The starting design is a 123-residue nanobody set against a DUF4174 domain-containing protein from Cytophagales. Every structure and outcome here is computed, not measured.

Target: MEIPAPPLLDQYQWKNRLLLLYAPDEEDESYRNQSRELQKQERGLQQRDLLTFHIFGDKIVLPDGKILGQTDARDLRQHYVIPPKETAILLIGKDGGEKLRSRDLLTTERLFQTIDAMPMRRQEMREQE

Starting nanobody: QVQLVESGGGLVQAGGSLRLSCAASGRTFSTFTMGWFRQAPGKERESVAAINVVLGSTHYADSVKGRFTISRDNSKNTVYLQMNSLKPEDTAVYYCAAKNYLSVTGLDDIAYWGQGTQVTVSS

Predicted complex (target, then binder):
Amino acid sequence: MEIPAPPLLDQYQWKNRLLLLYAPDEEDESYRNQSRELQKQERGLQQRDLLTFHIFGDKIVLPDGKILGQTDARDLRQHYVIPPKETAILLIGKDGGEKLRSRDLLTTERLFQTIDAMPMRRQEMREQE
Amino acid sequence: QVQLVESGGGLVQAGGSLRLSCAASGRTFSTFTMGWFRQAPGKERESVAAINVVLGSTHYADSVKGRFTISRDNSKNTVYLQMNSLKPEDTAVYYCAAKNYLSVTGLDDIAYWGQGTQVTVSS
Repeated sequence: MEIPAPPLLDQYQWKNRLLLLYAPDEEDESYRNQSRELQKQERGLQQRDLLTFHIFGDKIVLPDGKILGQTDARDLRQHYVIPPKETAILLIGKDGGEKLRSRDLLTTERLFQTIDAMPMRRQEMREQE
Repeated sequence: QVQLVESGGGLVQAGGSLRLSCAASGRTFSTFTMGWFRQAPGKERESVAAINVVLGSTHYADSVKGRFTISRDNSKNTVYLQMNSLKPEDTAVYYCAAKNYLSVTGLDDIAYWGQGTQVTVSS
């Protein structure tokens, strides 16, 4: 059974898929490598309605650039059980459920294959034709 | 998706100052780090300065520390490079650059480049 998304993420349910990027800080090497991978496929992320959240040890940077503080960052880490110093990427579906989790580099090929296999995504692609 | 337009280049005497501007249009909220590179004739393009437009952190090449200041005006989607105490070795084409993540030190993969603006510092 998938755990429901926390209230912070409710506004995105049924609108966007979410990438939650966890890292100790913005200069972490694994965060930079993962971000570089995602950057290569910015259009593909947009076509799949993906929004990226940056969850650092003491703050969250929301997709629109607003910053949330230490309490929100801690709560989001506790909800998904991510240690404060761990770098990880999580995929949250439009239904609010966690679909994929990796502590290693997640290629955009793997990410897109996961999303494109979902029934809701297949329906979206048919409607966009 | 993001377009970067530089302005403010020109000819200046050594010791003088110039202010470069880079206006971003398109999906500016998806662009988290902006900065400046420069390339002199016969040399590799090099990083000059970078700013995280969300968090405000900055990074400077050692050769420009104390002389150049990068800043932002988010209301205009514009980043500035104030260049003071200019030297002939600062002569180069200056390029605005942007990437879609928050690091200011990793400048390996730039998502968007401007067309460049010439800065010439005469002796």

Numbering runs sequentially along each chain, without an antibody scheme. The nanobody's CDR3 makes most of the contacts: Y101 lies along a target helix, L102 sits against target H54, F56 and V61, residues 103 to 105 hydrogen-bond to target E27, and D108 and D109 form salt bridges with target R36. CDR2 rests against target I67 and its neighbors, while CDR1 reaches target Q46.

## Candidate 1: N100T/S103D/V104L

Is N100T/S103D/V104L likely to make the binder stickier?

Prediction: No, likely far less sticky. Originally, binder N100 hydrogen-bonds to target Q39 and E42, and binder S103 and V104 to target E27. The variant cannot be placed reliably. Aspartate may repel the acidic E27, but no single change can be blamed.

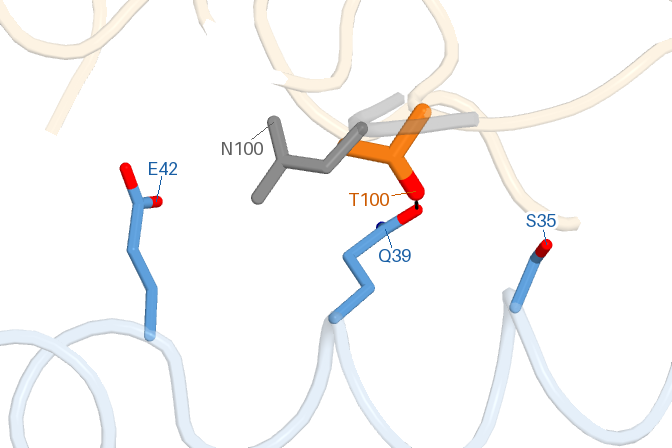
N100T near target S35, Q39 and E42, with the old side chain gray, the new one orange and target residues blue. The close-ups each come from a single predicted structure, whose polar contacts are dashed; the text follows the consensus of the predictions, so the two can differ.

## Candidate 2: N100L

Is N100L predicted to improve on the incumbent, still the starting design?

Prediction: Yes, an improvement. Leucine gives up the hydrogen bond to target E42 but keeps the backbone bond to target Q39 and nestles against both. Covering their side-chain carbons may be worth more than the polar contact. N100L carries forward.

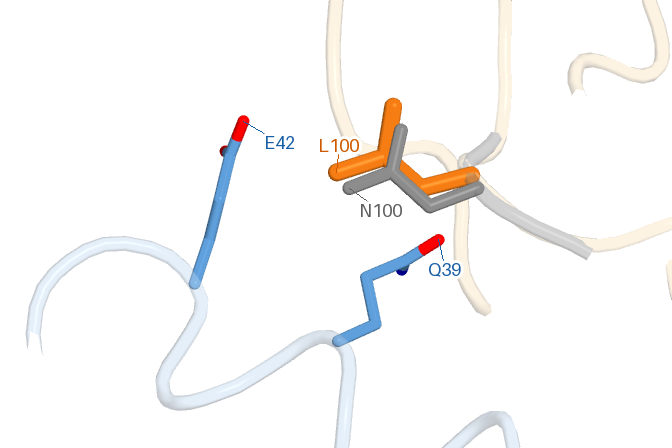
N100L beside target Q39 and E42.

## Candidate 3: Y101T

Should we expect Y101T to bind better or worse than the incumbent?

Prediction: Much worse. Tyrosine spans target Y31, R32, S35 and Q39, while the smaller threonine reaches only S35. Binder L102 also loses its backbone bond to target Y31, D109 its salt bridge to target R36, and S30 its contact with target D64. Here, removing the ring seems to loosen the surrounding interface.

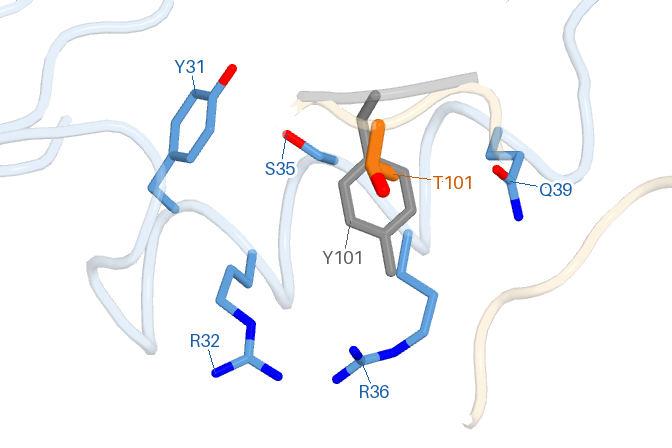
Y101T with target Y31, R32, S35, R36 and Q39.

## Candidate 4: S30T/Y101T/I110F

What does S30T/Y101T/I110F do to predicted affinity?

Prediction: Affinity increases. Binder T101 now meets target S35 and Q39, and L102 gains target E26. Binder residue 30 trades target D64 for a brush with E42, while residue 110 loses its faint touch on target Q39. The links to target Y31 and R36 lost in candidate 3 vanish again, as does binder Y112's bond to target E42.

These contacts don't explain the gain. Since Y101T alone fares badly, S30T, I110F or both evidently compensate. All three carry forward.

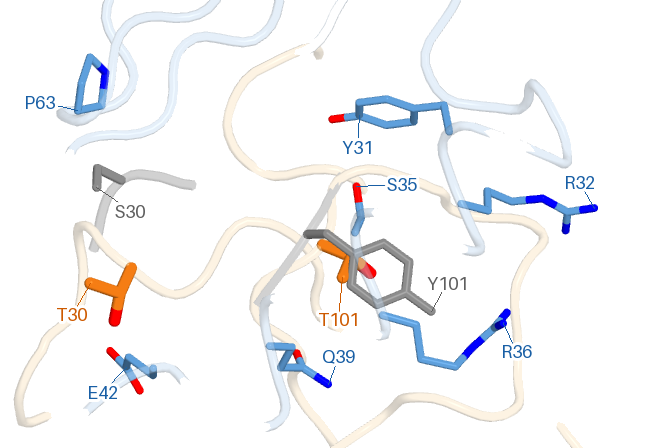
Y101T and S30T with target residues including S35, Q39, E42 and P63.

## Candidate 5: T31I

Is T31I predicted to strengthen or weaken binding?

Prediction: It should strengthen it. Neither threonine nor isoleucine at this CDR1 position touches the target consistently, so any effect is probably indirect, perhaps through loop shape. T31I joins the incumbent.

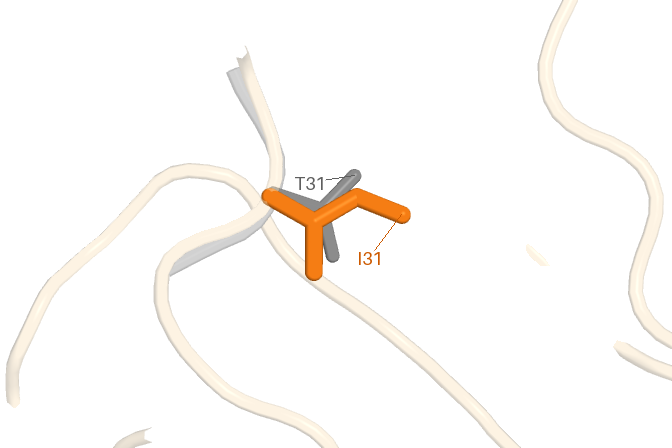
T31I, with no target residue close enough to draw.

## Candidate 6: F32I/D108L/D109S

Is F32I/D108L/D109S likely to give a stickier binder?

Prediction: No, likely much less sticky. In the incumbent, binder F32 leans on target H54 and both aspartates engage target R36. The variant has no dependable binding position. Removing the negative charges beside that arginine is a plausible cause, though the lost ring could matter too.

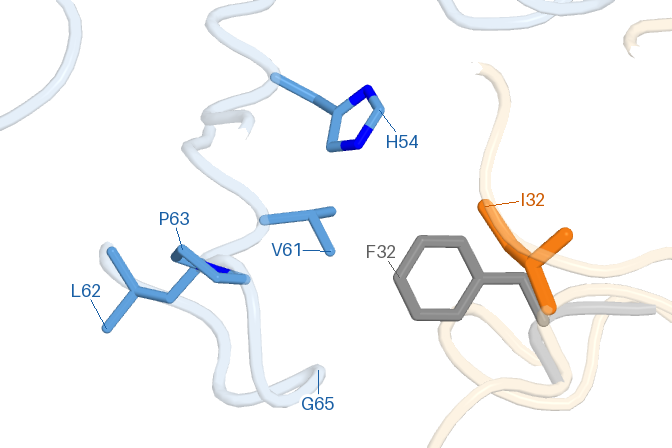
F32I near target H54, V61 and G65, with the variant laid onto the earlier design's pose.

## Candidate 7: L55K

Would L55K be a predicted improvement on the incumbent?

Prediction: No, a big step backward. Binder L55, in CDR2, lies against target E26, K59 and I67; with lysine, the arrangement becomes uncertain. Although E26 offers an opposite charge, lysine probably suits the greasy I67 and positive K59 poorly.

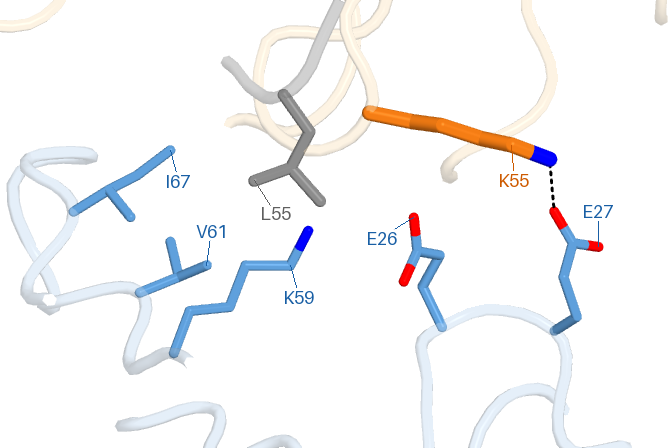
L55K near target E26, K59, V61 and I67.

## Candidate 8: S103H

Before ordering S103H, should we expect better or worse binding?

Prediction: Worse. Serine hydrogen-bonds to target E27 and touches R32. Histidine contacts target R32 and R36 but loses that bond, and binder T105's backbone bond to E27 goes too. A small hydroxyl appears to fit this network better than a ring.

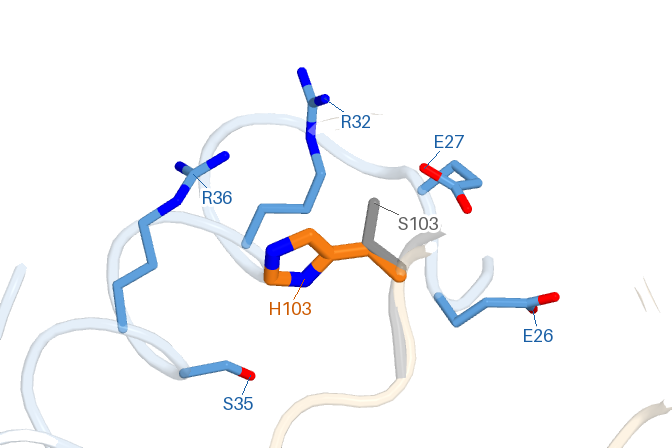
S103H with target E27, R32 and R36.

## Candidate 9: T101W

How does T101W affect computed affinity?

Prediction: Affinity decreases sharply. Threonine fits against target S35 and Q39, whereas tryptophan leaves the complex without a convincing arrangement. The incumbent may lack room for so large a ring against this helix.

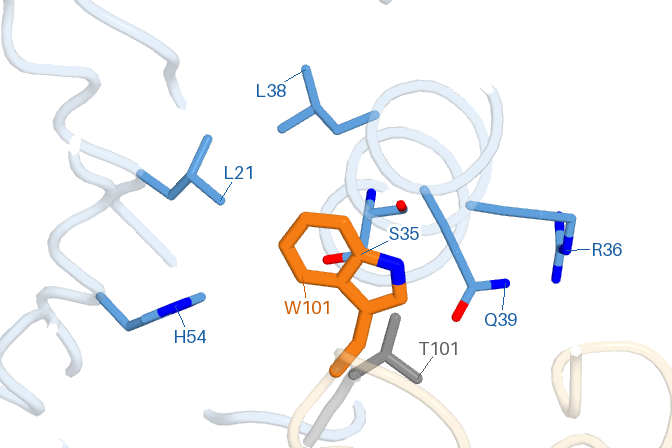
T101W near target S35, L38, Q39 and H54.

## Candidate 10: D109N

Does D109N strengthen or weaken modelled binding?

Prediction: It weakens it greatly. Like aspartate, asparagine rests against target R36 and keeps the backbone bond to target Q39, so the contacts don't explain the drop. Negative charge near the arginine may matter even without a direct salt bridge.

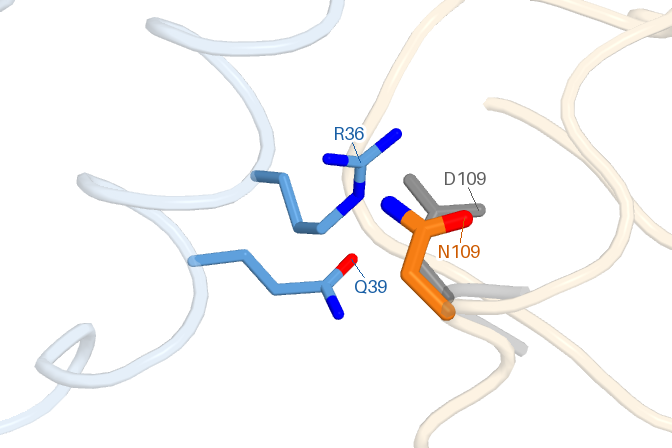
D109N beside target R36 and Q39.

## Candidate 11: V54Y

Is V54Y likely to make the nanobody stickier?

Prediction: Yes, likely stickier. In CDR2, valine touches target V61, G65 and I67, while tyrosine keeps only G65. Binder F32 also loses target H54, and L102 loses target E26.

The gains come in CDR1: binder T28's backbone bonds to target Q46, F29 meets target E42, and T30 bonds to the backbone of target P63. The ring may lie flat over the glycine and seat the binder so that CDR1 engages. V54Y carries forward.

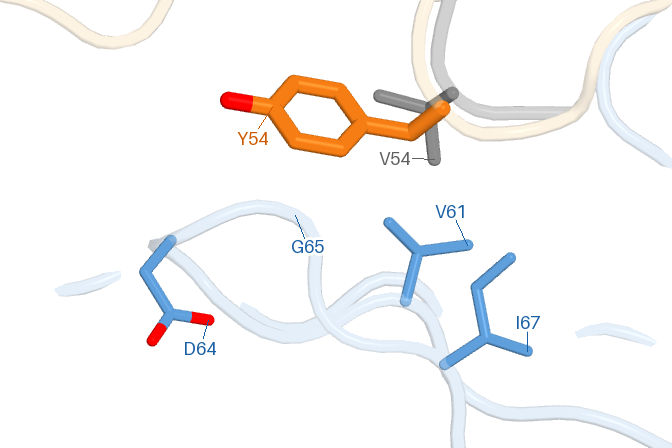
V54Y with target V61, D64, G65 and I67.

## Candidate 12: D108Y

Is D108Y expected to improve on the incumbent?

Prediction: No, a large step backward. Binder D108 forms a salt bridge with target R36, which tyrosine cannot replace, and the variant's placement is unreliable. This isolated change suggests the charge pair matters, though added bulk may also hurt.

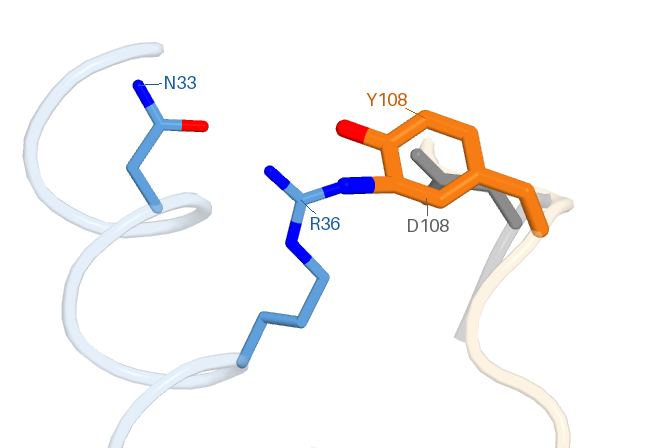
D108Y near target N33 and R36.

## Candidate 13: Y54L

If we order Y54L, is it expected to bind better or worse?

Prediction: Much worse. Leucine still touches target G65, and binder L102 regains target E26, but the CDR1 contacts that arrived with tyrosine disappear. Valine lacks them too, suggesting that tyrosine supports this seating in a way these aliphatic side chains do not.

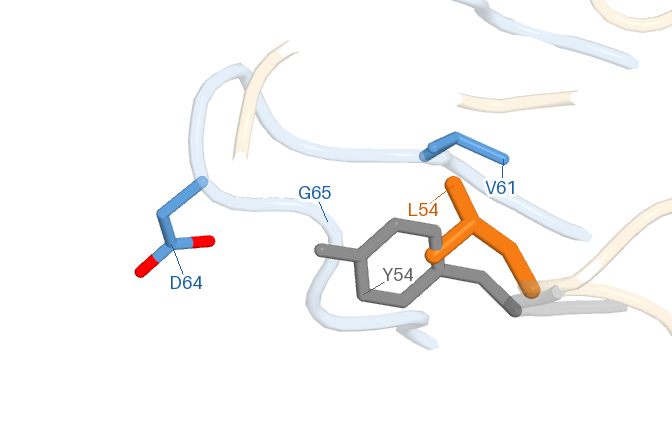
Y54L with target V61, D64 and G65.

## Candidate 14: F29L/S57N/L102V

What is the predicted effect of F29L/S57N/L102V on affinity?

Prediction: Affinity falls steeply. Binder residue 57 turns a faint contact with target E26 into a hydrogen bond. However, L29 keeps target E42 but loses Q46, and V102 keeps target H54 and gains E26 but loses F56 and V61. Binder T28 and F32 also let go of target Q46 and G65, respectively. Reduced hydrophobic coverage may outweigh the new bond, though the changes cannot be separated.

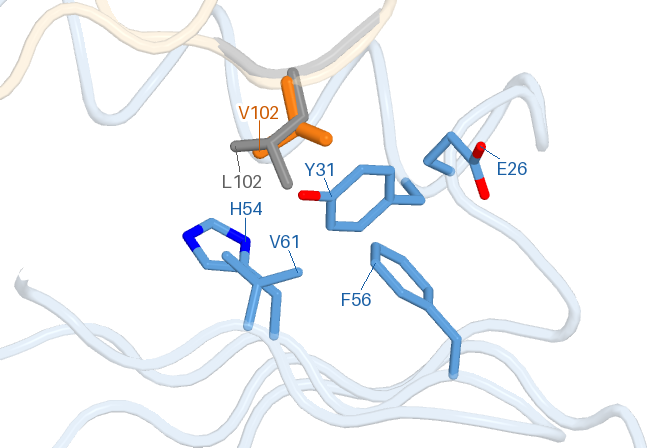
L102V with target E26, H54, F56 and V61.

## Candidate 15: T101Y

Is T101Y predicted to strengthen or weaken binding?

Prediction: It should weaken it greatly. Replacing the threonine that touches target S35 and Q39 leaves no trustworthy arrangement, even though tyrosine is the original residue and beats threonine in candidate 3. The intervening changes seem to have altered what fits here.

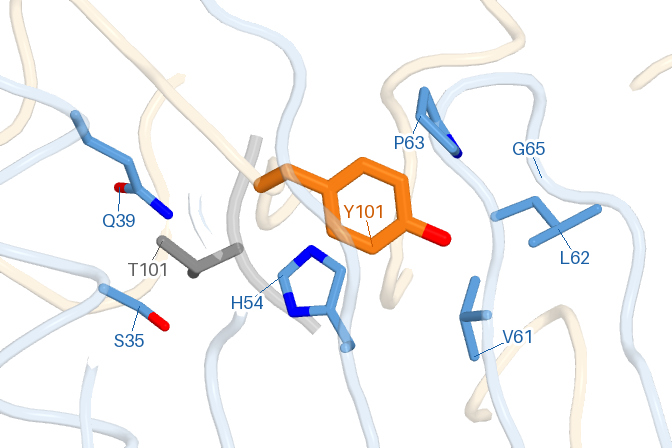
T101Y near target S35, Q39, H54 and V61.

## What this target wants

The best design is candidate 11, carrying S30T/T31I/V54Y/N100L/Y101T/I110F. It ranks far above the start, with a confidently predicted interface.

Final nanobody: QVQLVESGGGLVQAGGSLRLSCAASGRTFTIFTMGWFRQAPGKERESVAAINVYLGSTHYADSVKGRFTISRDNSKNTVYLQMNSLKPEDTAVYYCAAKLTLSVTGLDDFAYWGQGTQVTVSS

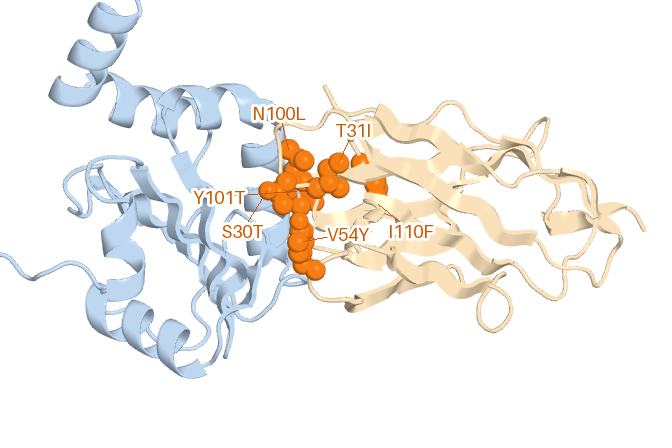
The final complex, with the target pale blue, the binder pale orange and side chains that differ from the start as orange spheres.

The predictions favor a CDR3 with distinct polar and greasy regions. Keep binder D108 and D109 acidic beside target R36, and a small hydroxyl at 103 so that S103, V104 and T105 can hydrogen-bond to target E27. Leucine suits position 100, against target Q39 and E42. Binder L102 covers target H54, F56 and V61, though it is never varied alone.

Outside CDR3, they favor leucine at 55 against target I67, and tyrosine at 54 over target G65, which accompanies CDR1 contacts with target E42, Q46 and P63. Isoleucine at binder position 31 helps without steady contact.

Avoid neutralizing the aspartates, or placing lysine at 55, histidine at 103 or leucine at 54. Position 101 depends on context: threonine is favored only once T30 and F110 accompany it, and in the later designs large aromatics there fare badly.